The target is a BrnT family toxin from Moraxella: MPTFQIYGVTFHWRDDKWYATYDRRNIEIEEAVSVFEDPYRMTDIDNRFDYDEMRMITVGLSNKSRLLTVAWVEIDEQNIKIITAFKAGHNQTEGYYAYRQI

The starting binder is a nanobody: QVQLVESGGGMVQPGGSLRLSCAASGFTLKYFDMSWVRRAPGKGPEWVSVIRGMNDITSYADSVEGRFTISRDNAKNTLYLQMNSLKPEDTALYYCARLTGPVSPGEFAYWGQGTQVTVSS

The two are predicted to dock like this:
Amino acid sequence: MPTFQIYGVTFHWRDDKWYATYDRRNIEIEEAVSVFEDPYRMTDIDNRFDYDEMRMITVGLSNKSRLLTVAWVEIDEQNIKIITAFKAGHNQTEGYYAYRQI
Amino acid sequence: QVQLVESGGGMVQPGGSLRLSCAASGFTLKYFDMSWVRRAPGKGPEWVSVIRGMNDITSYADSVEGRFTISRDNAKNTLYLQMNSLKPEDTALYYCARLTGPVSPGEFAYWGQGTQVTVSS
Repeated sequence: MPTFQIYGVTFHWRDDKWYATYDRRNIEIEEAVSVFEDPYRMTDIDNRFDYDEMRMITVGLSNKSRLLTVAWVEIDEQNIKIITAFKAGHNQTEGYYAYRQI
Repeated sequence: QVQLVESGGGMVQPGGSLRLSCAASGFTLKYFDMSWVRRAPGKGPEWVSVIRGMNDITSYADSVEGRFTISRDNAKNTLYLQMNSLKPEDTALYYCARLTGPVSPGEFAYWGQGTQVTVSS
């Protein structure tokens, strides 16, 4: 089972669900995880929908220099599960570059 | 419900030390960029220090670098500011802040009530 570990946090995902939409998004799981190495990444609680669990979003530059939004949930203090990733929208892009100036 | 509660302020002589605490609830502190911000009498807010989520990279305002240390204890979900070699200029109301995410760019998202630090002879 593939996993990644960054800053003592292990990343998990559903491989079958990730690649069910891969052709449309063309984002590898490794690229989505690479967002967490961006020192300017932004993380917040995802309130876009009424989820059953607290979901998080992180916006940051990937290892392919694309600005991505990564949706994830905390499993525990050392483990997170990546749910999906997509190219950041207009508002998220503006927010990201405004945040970098702080 | 997101809540930040600062404590540990007080009156101290120049050259003294204080340790501020910020107890966080309603979110897991580890993943977020956190900051200490202070408001001195007659001045606007001034950021003091930042600790980055997950990687714990820290940065400091020039006025406090070498004297102050930001840290966090993820097990206690608590942020700290160790303040050494305090000067009268450090007198201020100190706030703990969770920095804004993608929704409210460029602003602090959540503030505590603040804790007063007074440095005087």

The site spans the target's strands and neighbouring loops and helices. The binder's first recognition loop, CDR1, lies against target Trp72, Glu74 and Ile80. CDR2 meets target Tyr7, Phe36 and Arg41, and CDR3 reaches target Met42, Asp44 and Tyr99. Numbering is sequential along each chain, not by an antibody scheme.

All structures and binding outcomes here are computed, not measured. Each trial makes substitutions in the baseline, meaning the best binder so far.

Q: Threonine 100 to alanine and glutamate 107 to arginine change CDR3 residues with no lasting target contact. Is this variant predicted to be at least as good as the baseline?

A: No, it falls short, and its position on the target is uncertain. The contacts offer no explanation, and neither substitution can be blamed alone.

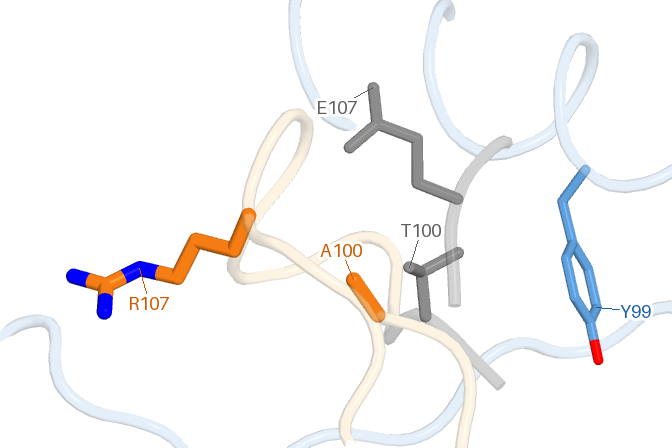
Threonine 100 to alanine and glutamate 107 to arginine, overlaid on the earlier pose near target Tyr99, with old side chains gray, new ones orange and target residues blue. In every panel, a dashed line is a polar contact in that particular model; the description keeps to bonds found in a majority of the models.

Q: Aspartate 33 to tyrosine replaces a CDR1 residue that hydrogen-bonds to target Tyr99. Does this variant bind less well?

A: Yes, predicted binding is weaker. No reliable pose emerges; the large ring may fit poorly here.

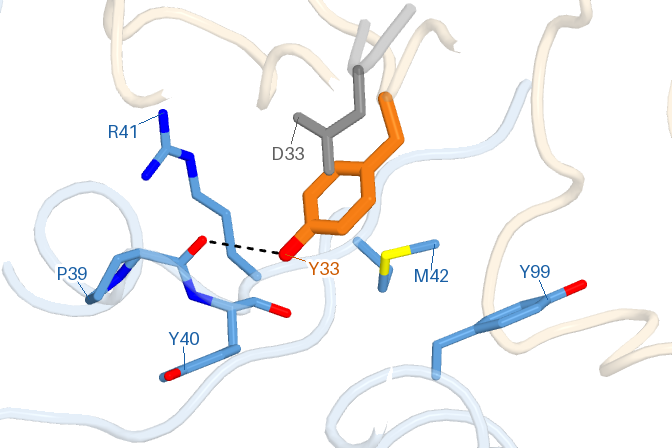
Aspartate 33 to tyrosine, near target Pro39, Arg41 and Tyr99.

Q: Glycine 53 to leucine comes with proline 105 to glutamate. The glycine's backbone, in CDR2, hydrogen-bonds to target Arg41, while the CDR3 proline grazes target Gly95. Does recognition improve?

A: No, predicted recognition worsens greatly, and the binder cannot be placed with confidence. Bulk at 53 or charge at 105 could be responsible, but this trial cannot separate them.

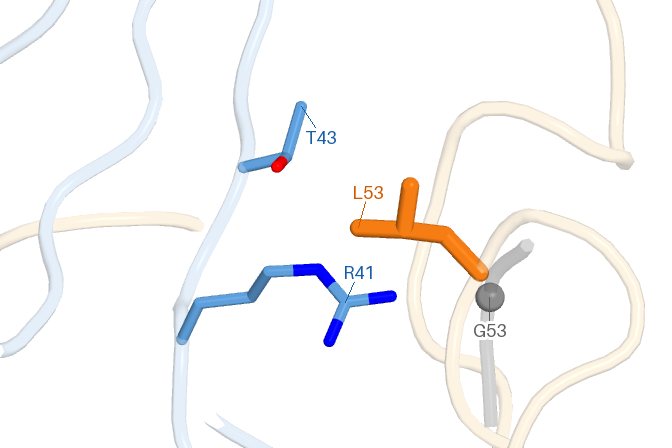
Glycine 53 to leucine, beside target Arg41 and Thr43.

Q: Proline 102 to valine alters a CDR3 residue resting on target Met42, Asp44, Ile57 and Val59. How does binding shift, if at all?

A: Predicted binding hardly shifts, so the baseline stays. Valine keeps those partners, and the backbones of binder residues 102 and 103 gain hydrogen bonds to target Asp44. Both small nonpolar residues seem to suit this patch, and extra contacts need not mean a better design.

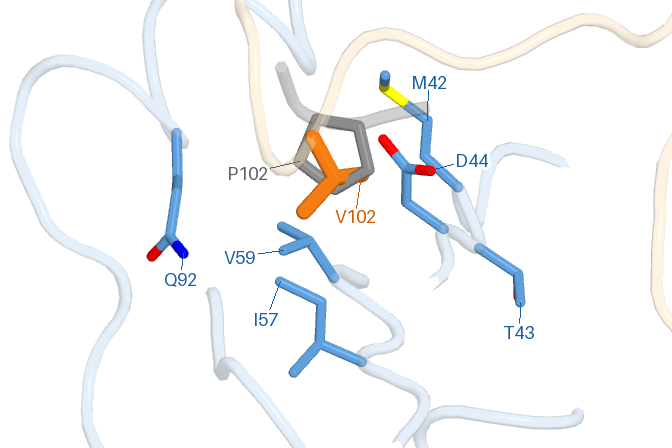
Proline 102 to valine, among target Met42, Asp44, Ile57 and Val59.

Q: Tyrosine 31 to phenylalanine removes a hydroxyl from CDR1. The tyrosine lies against target Trp72, Glu74 and Ile80 and hydrogen-bonds to that glutamate. Is the substitution worth keeping?

A: Yes, predicted binding improves, and this becomes the baseline. The hydrogen bond goes, but the ring keeps its neighbours and adds target Val9 and Glu77. Binder Phe32 leaves target Met56 and, along with binder Arg98, reaches target Ile45. The largely hydrophobic surface around the ring probably prefers phenylalanine, since taking a hydroxyl out of water can cost more than its hydrogen bond repays.

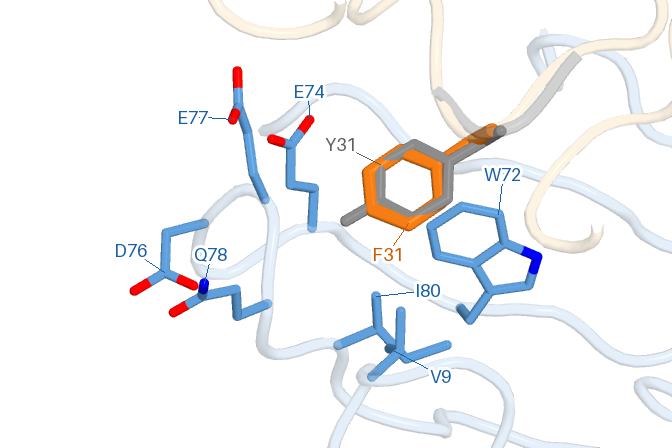
Tyrosine 31 to phenylalanine, among target Val9, Trp72, Glu74 and Ile80.

Q: Valine 50 to methionine lengthens a CDR2 side chain that brushes target Ile102. Does it at least equal the baseline?

A: Yes, it matches in predicted binding, but is not carried forward. Methionine only skims target Tyr99, apparently adding little useful packing.

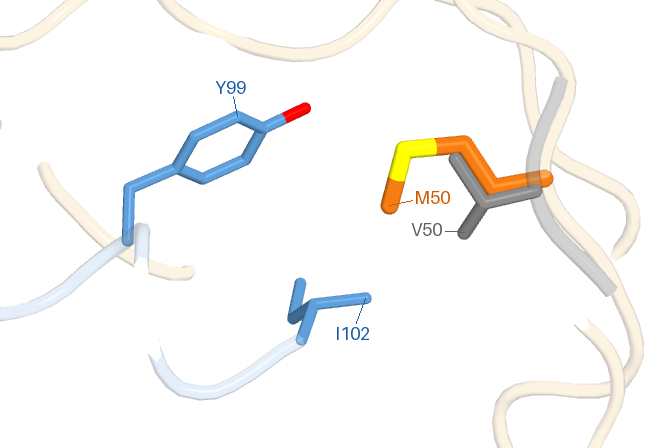
Valine 50 to methionine, near target Tyr99 and Ile102.

Q: Aspartate 33 to asparagine neutralizes a residue that now has only faint contact with target Arg41 and Tyr99. Does this variant bind less well?

A: No, it is predicted to bind better and becomes the baseline. Asparagine hydrogen-bonds to the backbone of target Arg41, while binder Phe32 and Met54 gain packing against target Met56 and Tyr7, respectively. The likely advantage is that an amide can donate a hydrogen bond to a backbone carbonyl, which charged aspartate cannot.

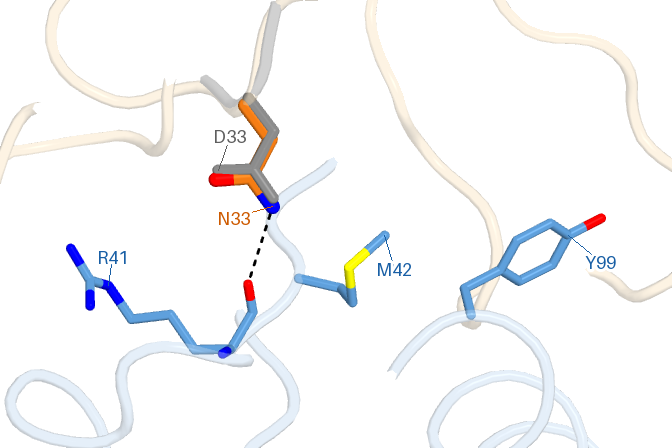
Aspartate 33 to asparagine, beside target Arg41, Met42 and Tyr99.

Q: Glycine 53 to leucine, now alone, adds a side chain where the binder's backbone bonds to target Arg41. Does it improve recognition?

A: No, predicted recognition is far worse, with no dependable pose. Leucine probably crowds this close approach or disturbs a loop shape that glycine adopts easily.

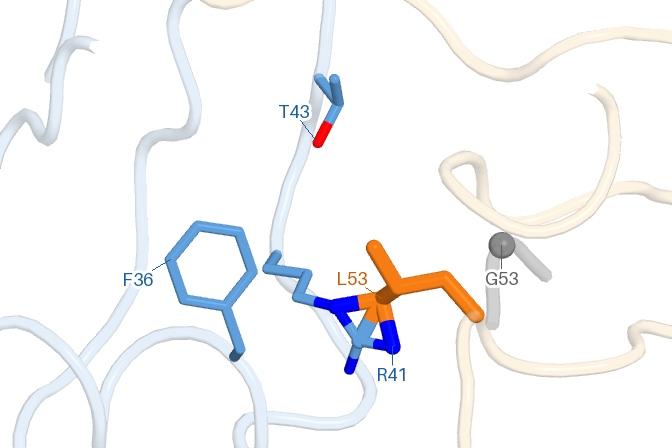
Glycine 53 to leucine, near target Phe36, Arg41 and Thr43.

Q: Isoleucine 57 to tyrosine changes a CDR2 residue that just reaches target Pro39. Does binding shift?

A: Predicted binding stays about level, and the baseline stands. Tyrosine finds no persistent partner, suggesting a peripheral position.

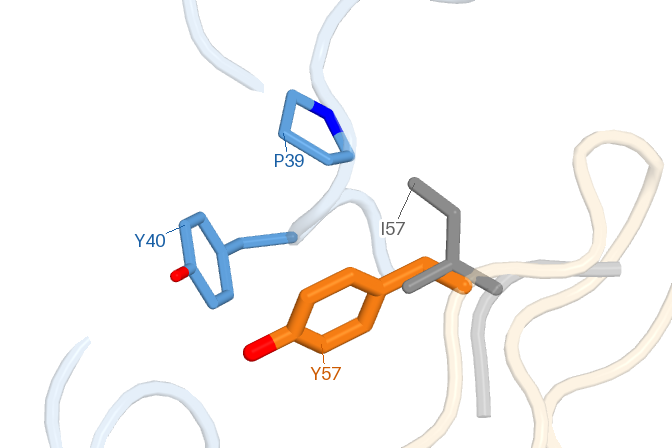
Isoleucine 57 to tyrosine, near target Pro39 and Tyr40.

Q: Asparagine 55 to glycine removes a CDR2 side chain that leans on target Tyr7. Is it worth adopting?

A: No, predicted binding declines. Glycine merely grazes target Tyr7 and Arg41, and binder Arg98 and Thr100 lose packing against target Ile45 and Asp44, despite gains elsewhere. Reduced contact or a floppier loop may explain the decline.

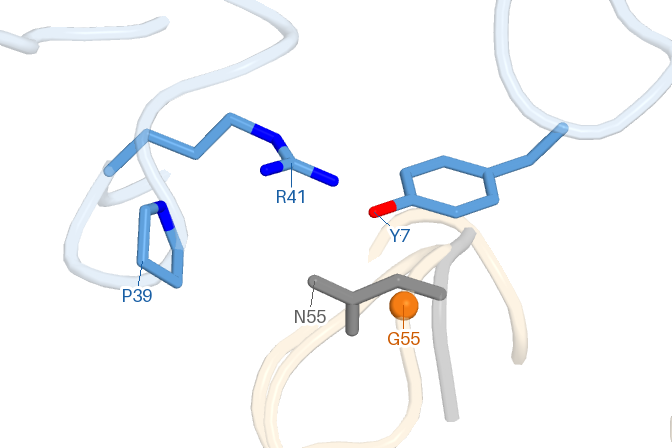
Asparagine 55 to glycine, beside target Tyr7, Pro39 and Arg41.

Q: Methionine 54 to phenylalanine comes with glutamate 107 to glycine. The CDR2 methionine nestles among target Tyr7, Val9, Phe11, Phe36 and Arg41; the glutamate has no regular partner. Does the variant meet the baseline's standard?

A: No, its predicted binding falls short. The ring trades target Tyr7 and Phe11 for Trp72 and Ile80, and binder Phe31 loses target Val9. The binder's rings may compete for space, although removing the glutamate could also matter.

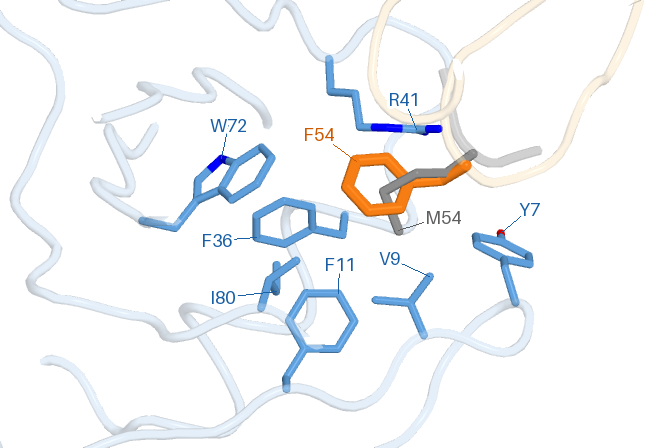
Methionine 54 to phenylalanine, among target Tyr7, Val9, Phe36 and Trp72.

Q: Phenylalanine 31 to arginine replaces the ring contacting target Val9, Trp72, Glu74, Glu77 and Ile80. Does this variant bind less well?

A: Yes, far less well in the prediction, and its placement is unresolved. Although the target's glutamates offer opposite charge, the hydrophobic residues beside them probably accommodate arginine poorly.

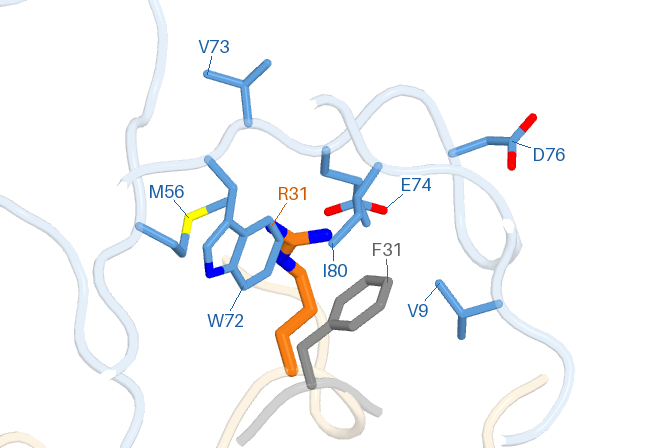
Phenylalanine 31 to arginine, overlaid on the earlier pose near target Val9, Trp72, Glu74 and Ile80.

Q: Leucine 99 to methionine alters a CDR3 residue in light contact with target Thr43. Does recognition improve?

A: No, predicted recognition is essentially unaffected, so leucine stays. Methionine brushes target Met42, Thr43 and Ile102, and binder Ser104 gains a hydrogen bond to target Asp44. These contacts apparently add little.

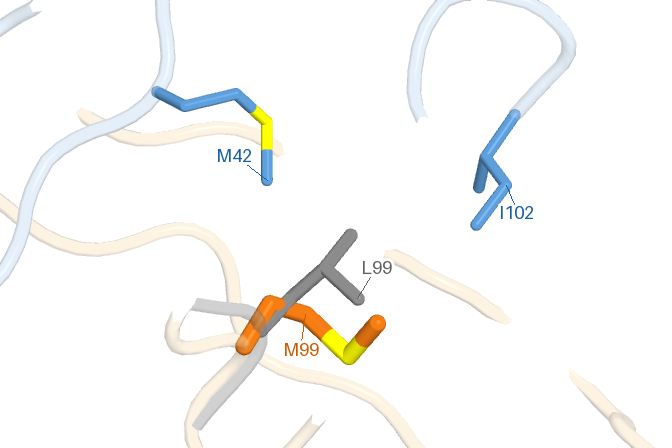
Leucine 99 to methionine, near target Met42 and Ile102.

Q: Threonine 100 to serine trims a methyl group from a residue lying against target Asp44. How does binding shift, if at all?

A: There is no appreciable predicted shift, and threonine stays. Serine keeps the same contact, so the methyl seems dispensable.

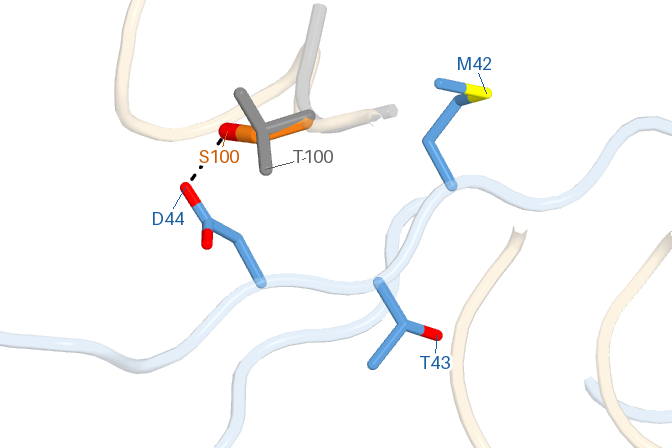
Threonine 100 to serine, beside target Met42, Thr43 and Asp44.

Q: Asparagine 33 to tyrosine replaces the amide bonded to the backbone of target Arg41. Would it be worth keeping?

A: No, predicted binding drops steeply. Tyrosine bonds to the backbone of target Pro39 instead, and binder Arg98 loses its packing against target Ile45. Tyrosine now trails both aspartate and asparagine, suggesting that this position needs a compact residue.

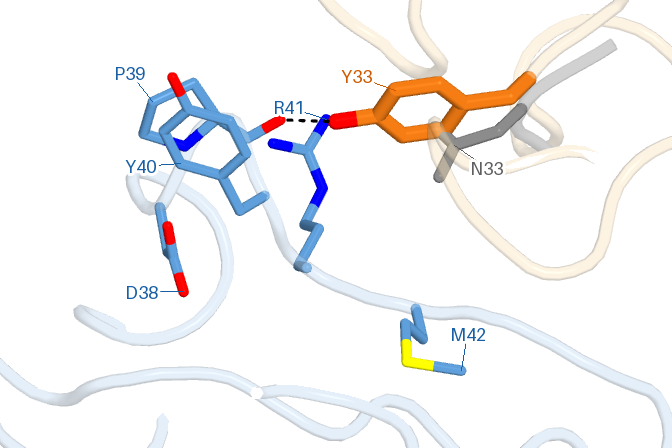
Asparagine 33 to tyrosine, near target Pro39, Tyr40 and Arg41.

Q: Asparagine 55 to tyrosine enlarges the residue resting on target Tyr7. Is this variant at least as good as the baseline?

A: No, predicted binding falls far short, and no trustworthy pose is found. With glycine also unfavourable, the position seems to want a side chain, but a small one.

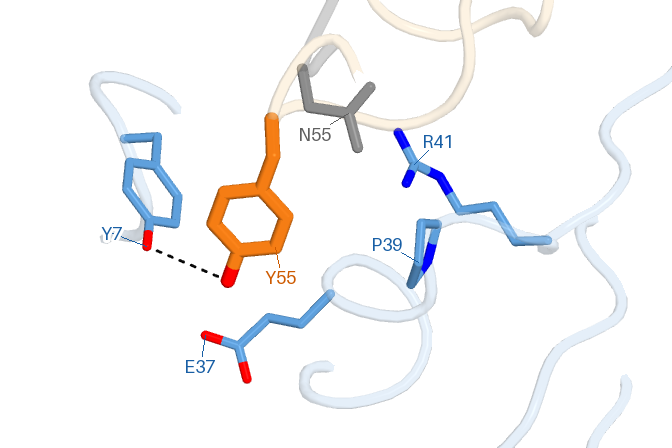
Asparagine 55 to tyrosine, near target Tyr7, Glu37, Pro39 and Arg41.

Q: Asparagine 55 to serine comes with proline 102 to valine. In this baseline, the asparagine touches target Tyr7, and the proline touches target Met42 and Val59. Does the variant bind less well?

A: No, it is predicted to bind better and becomes the baseline. Serine keeps target Tyr7, valine adds target Ile57 and Gly95 to the proline's contacts, and binder Val103 gains target Arg48. Fuller CDR3 packing may help, but valine alone makes little difference in the starting design and serine is untested alone, so the credit belongs to the pair.

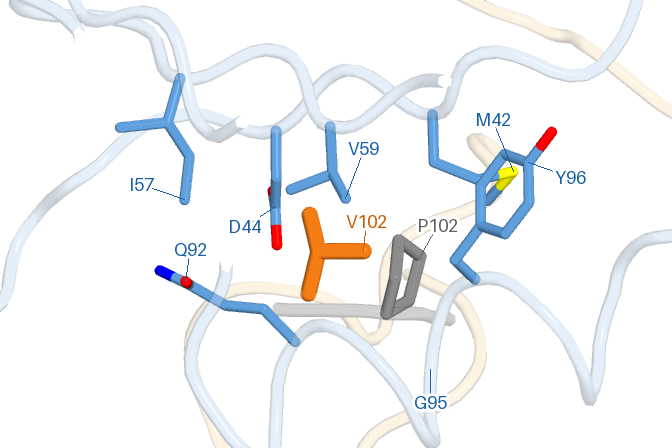
Proline 102 to valine, among target Met42, Ile57, Val59 and Gly95.

Q: Glycine 53 to glutamine puts a polar side chain at the backbone contact with target Arg41. Does recognition improve?

A: No, predicted recognition worsens. Glutamine retains the backbone bond, packs against target Arg41 and hydrogen-bonds to target Thr43. However, binder Met54 loses target Phe36, and binder Thr28 loses target Glu77. As with leucine, making room for a side chain probably disturbs the surrounding fit.

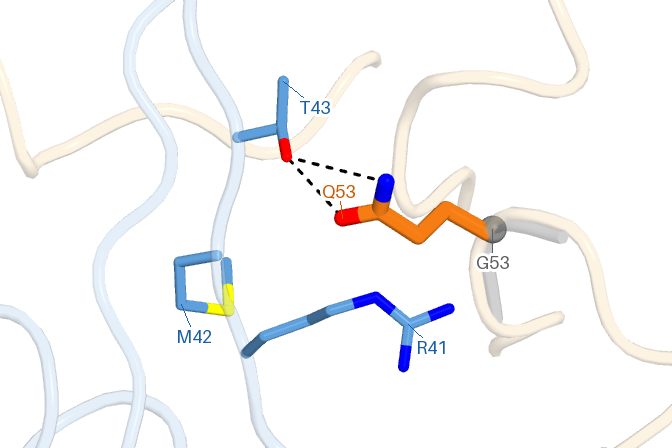
Glycine 53 to glutamine, beside target Arg41, Met42 and Thr43.

The best design overall carries tyrosine 31 to phenylalanine, aspartate 33 to asparagine, asparagine 55 to serine and proline 102 to valine. It is predicted to bind far better than the starting binder, with a confidently modelled interface.

Its sequence is: QVQLVESGGGMVQPGGSLRLSCAASGFTLKFFNMSWVRRAPGKGPEWVSVIRGMSDITSYADSVEGRFTISRDNAKNTLYLQMNSLKPEDTALYYCARLTGVVSPGEFAYWGQGTQVTVSS

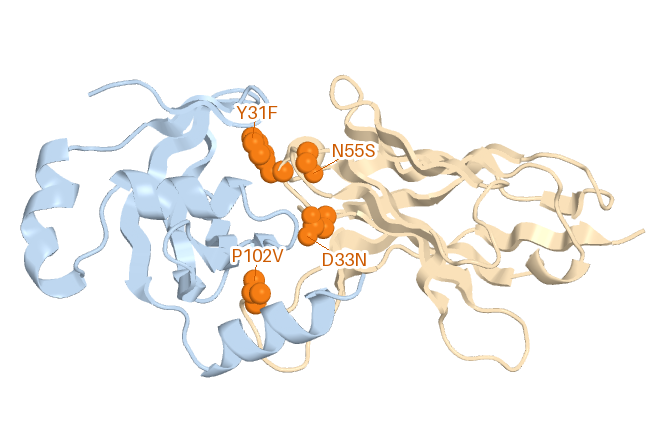
The whole final complex, with the target pale blue, the binder pale orange and side chains that differ from the start as orange spheres.

Against this target, the predictions favor hydrophobic packing around a closely fitted polar contact. Binder position 31 does best with a nonpolar ring against target Val9, Trp72 and Ile80, while flexible methionine at 54 covers the adjoining patch at target Tyr7 and Phe36. Target Arg41 is best met by a compact amide at binder position 33 and glycine at 53. Small, polar serine at 55 is favored together with valine at 102, which covers target Met42, Ile57 and Val59.

The modelled interface also includes a salt bridge from binder Arg98 to target Asp44, hydrogen bonds from binder Thr28 and Lys30 to target Glu74 and Glu77, and packing by binder Phe32, Val103 and Phe108, though no trial tests these positions. The substitutions tried singly at binder positions 50, 57, 99 and 100 change little. The predictions favor avoiding arginine at 31, tyrosine at 33, either tyrosine or glycine at 55, and added bulk at 53, even when it brings new hydrogen bonds.